# Side-chain replacements in a minibinder for an Acidobacteriota PIN domain

The binder covers a largely helical surface of a PIN domain-containing protein from Acidobacteriota, where hydrophobic side chains lie beside charged and polar ones. Two helices of the 85-residue minibinder and the loop between them face this surface. All structures and binding effects described here are computed, not measured.

Target sequence: MSYFTYDTSVIISRKLADLPGLPGSFLMSAVVLMELTASARDDSERKLYERLFRQYQQDNSLIVPDDDDWLLASRILFWLTQGRRRTARGKLKRMPTGAAQRMALDVLIAVSARRWKATVVTENYDDFKAIQRYCNTKVAKASDFFRRR

Starting binder: EKISSFFFYLHLFIIILIILFKDSKSDGDERKEILEEAQELIEKMFSFKRRVKGSNSSSSEAFPKQLEELQKEFQEFVEKVKKRQ

Each step modifies the reference, meaning the best design so far, and is compared with it.

## Phenylalanine 46 to leucine

Binder Phe46, in the second helix, rests against target Gln55, Tyr56 and Asp59. Its replacement with leucine is predicted to be strongly deleterious. No reliable pose emerges, so the new contacts are unknown, but leucine may be too small to cover this patch.

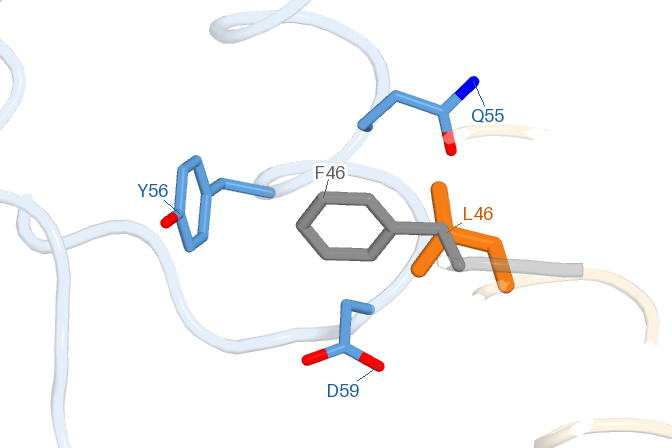
Phenylalanine 46 to leucine, overlaid on the reference pose near target Gln55, Tyr56 and Asp59, with the old side chain gray, the new one orange and target residues blue. Dashes in these pictures mark polar contacts in a single prediction; the text counts only contacts that most of the models share.

## Histidine 11 to valine, glutamine 39 to tyrosine

In the binder's first helix, His11 contacts target Phe4, Tyr6 and Phe26 and hydrogen-bonds to Tyr6; in the second, Gln39 meets target Leu48. Together the replacements are predicted to be deleterious. The pose shifts, valine retains only target Phe26, and tyrosine adds target Arg51. Losing the hydrogen bond may matter, though neither replacement is isolated.

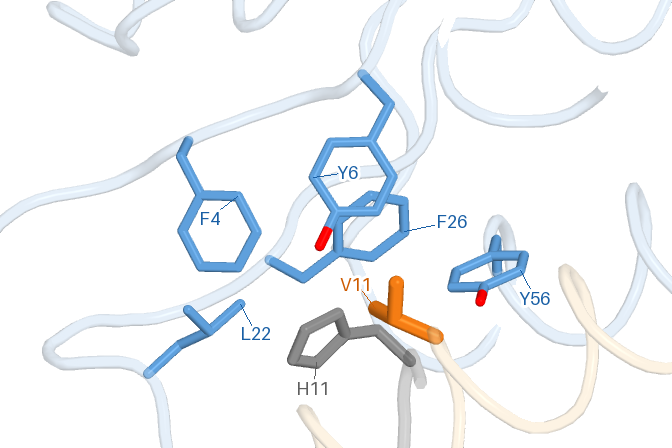
Histidine 11 to valine, with target Phe4, Tyr6, Phe26 and Tyr56.

## Isoleucine 14 to valine, serine 24 to threonine

Binder Ile14 touches target Leu52, and the backbone of loop residue Ser24 hydrogen-bonds to target Arg41. This step is predicted to be neutral. Both contacts survive and valine also meets target Tyr56, suggesting that these positions tolerate close chemical relatives.

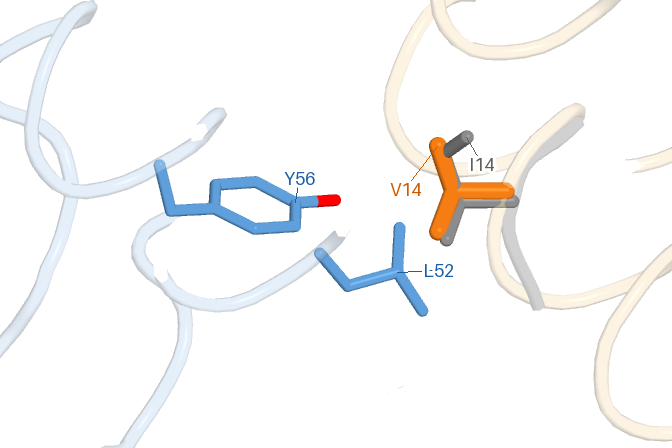
Isoleucine 14 to valine, with target Leu52 and Tyr56.

## Isoleucine 18 to methionine

Binder Ile18, in the first helix, nestles among target Ile11, Tyr49 and Leu52. Methionine here is predicted to be deleterious. It makes no stable target contact, and binder Ile15 loses target Ile11. A flexible, unbranched chain probably fills this hydrophobic site less well.

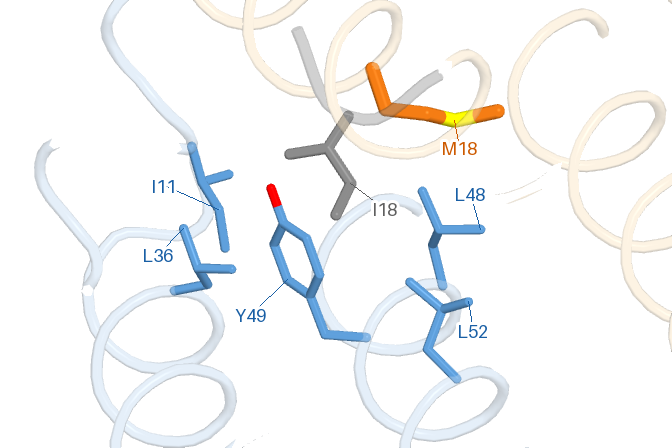
Isoleucine 18 to methionine, with target Ile11, Tyr49 and Leu52.

## Phenylalanine 21 to lysine, isoleucine 42 to histidine

Binder Phe21 and Ile42 both lie against target Leu48, and Ile42 also meets target Leu52. Replacing the two is predicted to be strongly deleterious. In a shifted pose, lysine bonds to target Ser39 and Glu45, and histidine to target Gln55. These polar contacts apparently fail to compensate for the lost hydrophobic packing.

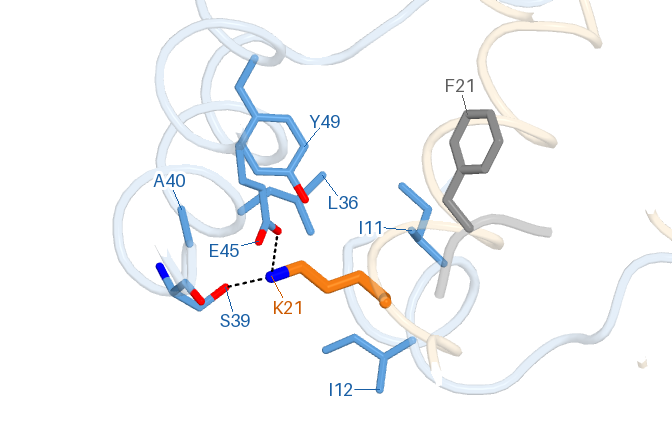
Phenylalanine 21 to lysine, with the old binder overlaid on the new pose near target Ser39 and Glu45.

## Phenylalanine 8 to leucine, isoleucine 18 to phenylalanine

Binder Phe8 contacts target Gly24, while Ile18 occupies its hydrophobic site. The combination is predicted to be deleterious. Leucine only grazes the target. The new ring adds target Met28 and Leu36, but binder Lys22 loses its salt bridge to target Glu45. Crowding is plausible, although either replacement could be responsible.

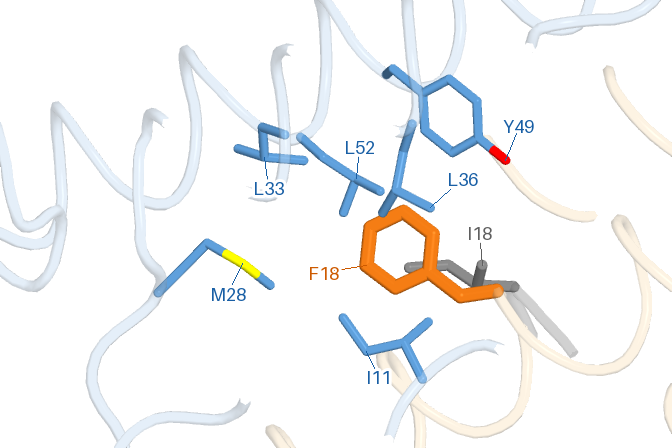
Isoleucine 18 to phenylalanine, with target Ile11, Met28, Leu36, Tyr49 and Leu52.

## Isoleucine 15 to leucine, isoleucine 42 to alanine

Binder Ile15 sits against target Tyr6 and Ile11, and Ile42 against target Leu48 and Leu52. A deleterious effect is predicted. Leucine keeps both partners and adds target Phe26, whereas alanine scarcely reaches target Leu52. The truncation is the likelier cause, but is not tested alone.

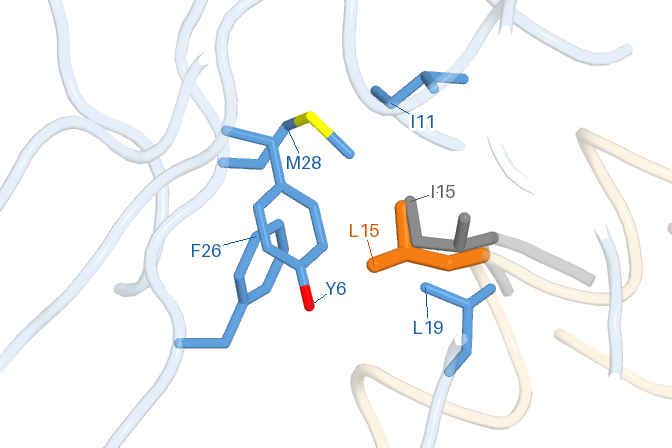
Isoleucine 15 to leucine, with target Tyr6, Ile11 and Phe26.

## Lysine 22 to glutamate, serine 24 to valine

Binder Lys22 hydrogen-bonds to target Ser39 and pairs with target Glu45, while the Ser24 backbone binds target Arg41. This pair of replacements is predicted to be strongly deleterious. Glutamate puts a negative charge beside target Glu45, and the backbone bond disappears with valine. Repulsion and the lost bonds may both contribute.

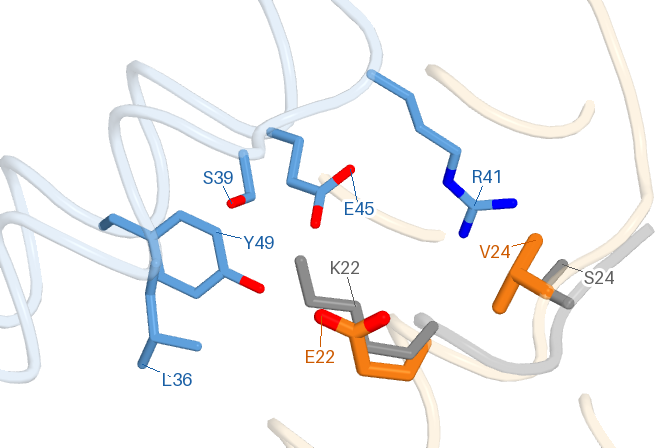
Lysine 22 to glutamate and serine 24 to valine, with target Ser39, Arg41 and Glu45.

## Phenylalanine 8 to aspartate, isoleucine 18 to leucine

Binder Phe8 borders target Gly24, and Ile18 contacts target Ile11, Tyr49 and Leu52. The predicted effect is neutral. Aspartate touches target Pro23, and leucine preserves all three hydrophobic contacts. Unlike methionine, a compact, branched side chain seems to suit position 18.

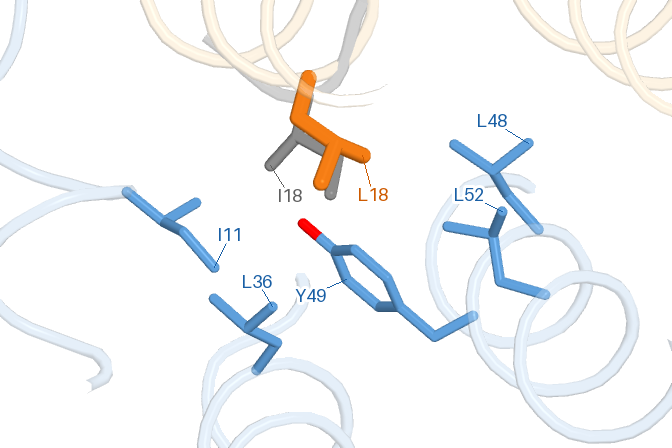
Isoleucine 18 to leucine, with target Ile11, Tyr49 and Leu52.

## Aspartate 23 to histidine

Binder Asp23, at the end of the first helix, has no lasting target contact. Histidine is predicted to be neutral. It hydrogen-bonds to the backbone of target Ile12, and binder Lys22 gains backbone bonds to target Leu36 and Ser39, but binder His11 loses packing against target Tyr6. Gains and losses may cancel.

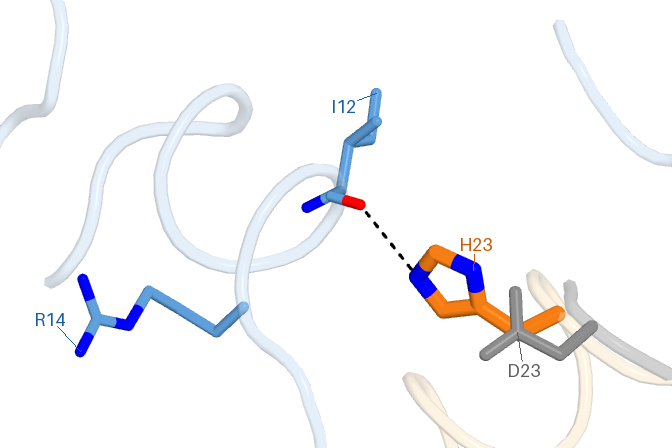
Aspartate 23 to histidine, with target Ile12 and Arg14.

## Lysine 22 to aspartate

Binder Lys22, the partner of target Ser39 and Glu45, is now replaced alone. The change is predicted to be deleterious. Aspartate finds no stable partner, and the pose shifts, moving binder His11 to target Tyr56. As with glutamate, an acid seems ill suited to a site containing target Glu45.

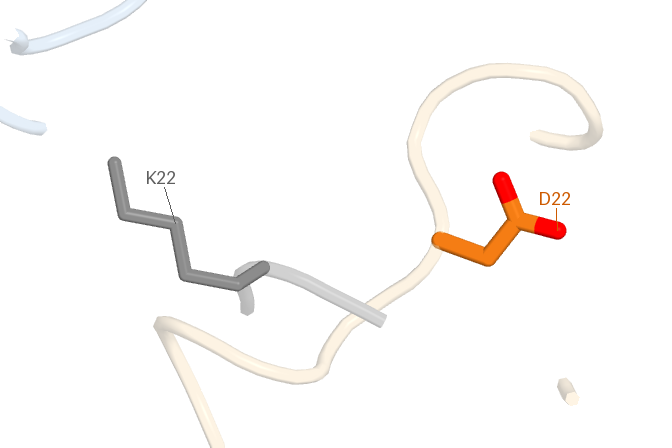
Lysine 22 to aspartate, with the old binder overlaid on the new pose and no target residue near enough to draw.

## Leucine 12 to histidine

Binder Leu12, in the first helix, leans on target Leu19. Histidine is predicted to be beneficial, and this design becomes the reference. The ring keeps that contact, binder Lys22 gains a bond to the target Ser39 backbone, and binder His11 loses packing against target Tyr6. Both side effects also accompany the neutral replacement at position 23, so the contacts leave the gain unexplained.

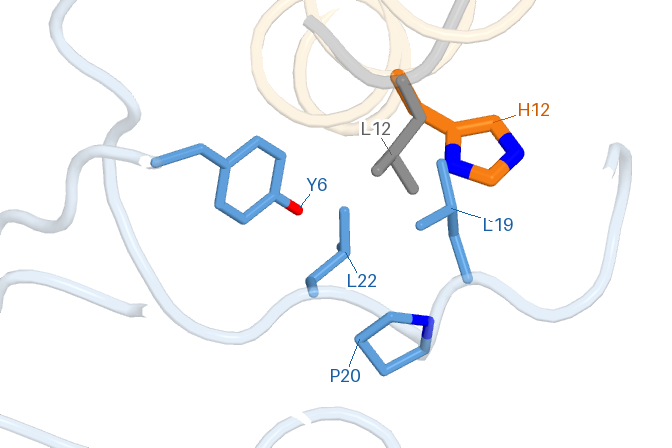
Leucine 12 to histidine, with target Tyr6, Leu19 and Pro20.

## Tyrosine 9 to arginine, glutamate 43 to aspartate

Binder Tyr9 now only brushes target Gly21, while Glu43 in the second helix forms a salt bridge with target Arg51. The replacements are predicted to be beneficial, and both enter the reference. Arginine contacts target Leu19; aspartate keeps the salt bridge and adds a hydrogen bond to target Gln55. The shorter acid may fit this polar patch better, but the credit cannot be divided.

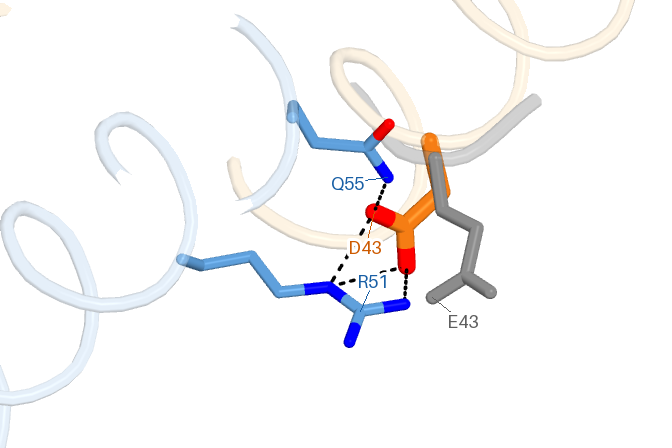
Glutamate 43 to aspartate, with target Arg51 and Gln55.

## Histidine 11 to asparagine

In the current reference, binder His11 touches target Phe26 and Tyr56 and hydrogen-bonds to the latter. Asparagine is predicted to be neutral, and the reference stands. The amide reproduces these contacts, suggesting that hydrogen bonding matters more here than a ring.

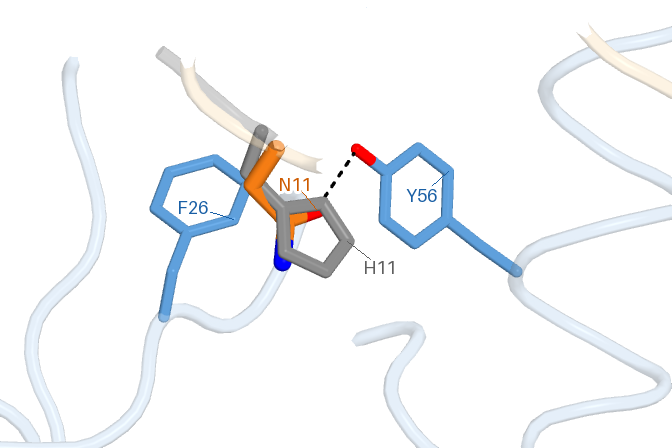
Histidine 11 to asparagine, with target Phe26 and Tyr56.

## Arginine 31 to serine, lysine 53 to arginine

In the binder's second helix, Arg31 lies against target Arg41, despite their like charges, and forms salt bridges with target Asp42 and Glu45; Lys53 binds target Asp59. The step is predicted to be strongly deleterious. Arg53 preserves the lysine's bonds, but serine forfeits both salt bridges, and binder Ser26 loses its backbone bond to target Arg41. This implicates position 31 without isolating it.

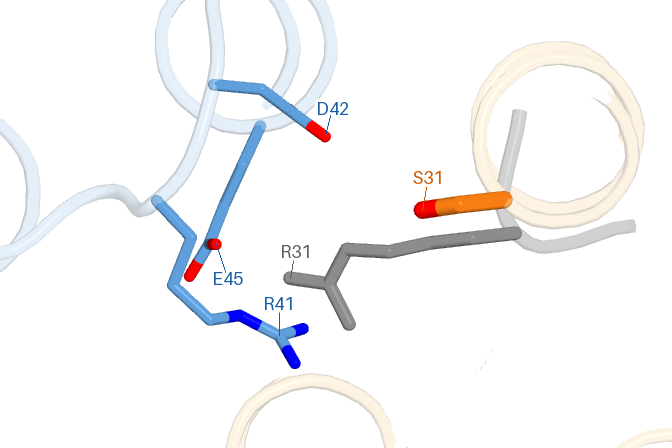
Arginine 31 to serine, with target Arg41, Asp42 and Glu45.

## Isoleucine 19 to tyrosine, lysine 25 to arginine

Binder Ile19 contacts target Ile11, Arg14 and Leu16, and loop residue Lys25 skims target Arg41. A beneficial effect is predicted, and both replacements are carried forward. Tyrosine trades target Ile11 for Ile12, arginine remains peripheral, and binder Phe8 gains contacts with target Gly24, Ser25 and Phe26. Better packing along the first helix may explain the joint gain.

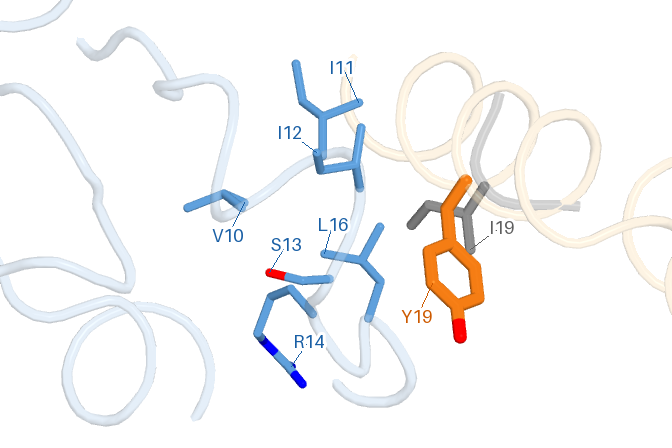
Isoleucine 19 to tyrosine, with target Ile11, Ile12, Arg14 and Leu16.

## The final design

The best design carries Arg9, His12, Tyr19, Arg25 and Asp43. Together these replacements are predicted to be strongly beneficial relative to the start, and the interface is modelled with confidence. Binder His12 now hydrogen-bonds to target Tyr6, while Arg9 and Arg25 show no firm target contact.

Final binder: EKISSFFFRLHHFIIILIYLFKDSRSDGDERKEILEEAQELIDKMFSFKRRVKGSNSSSSEAFPKQLEELQKEFQEFVEKVKKRQ

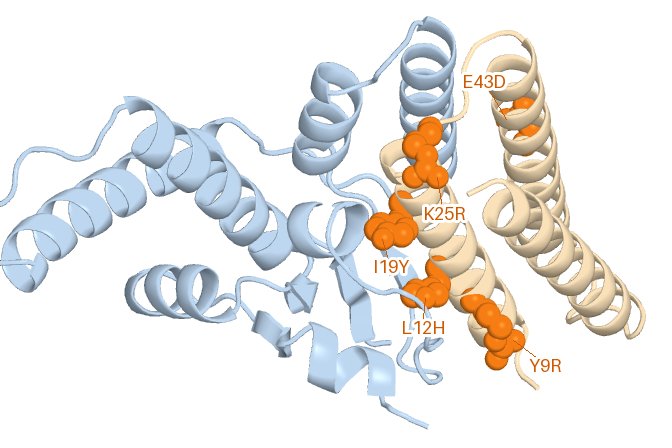
The final complex, with the target pale blue, the binder pale orange and side chains that differ from the start as orange spheres.

## What the target wants from a binder

The predictions favor a hydrophobic center: isoleucine or leucine at binder position 18, phenylalanine at 46 against target Tyr56, and, judging from paired replacements, substantial nonpolar side chains at 21 and 42 near target Leu48 and Leu52. Around it they favor lysine at binder position 22 and probably arginine at 31 facing target Glu45, loop backbone bonds to target Arg41, histidine at 12, and histidine or asparagine at 11. Aspartate at 43 and tyrosine at 19 are supported only alongside their partner replacements.

The predictions disfavor acids at binder position 22, methionine at 18 and leucine at 46, and less certainly, small side chains at 31 or 42. New polar contacts do not appear to justify giving up the hydrophobic center.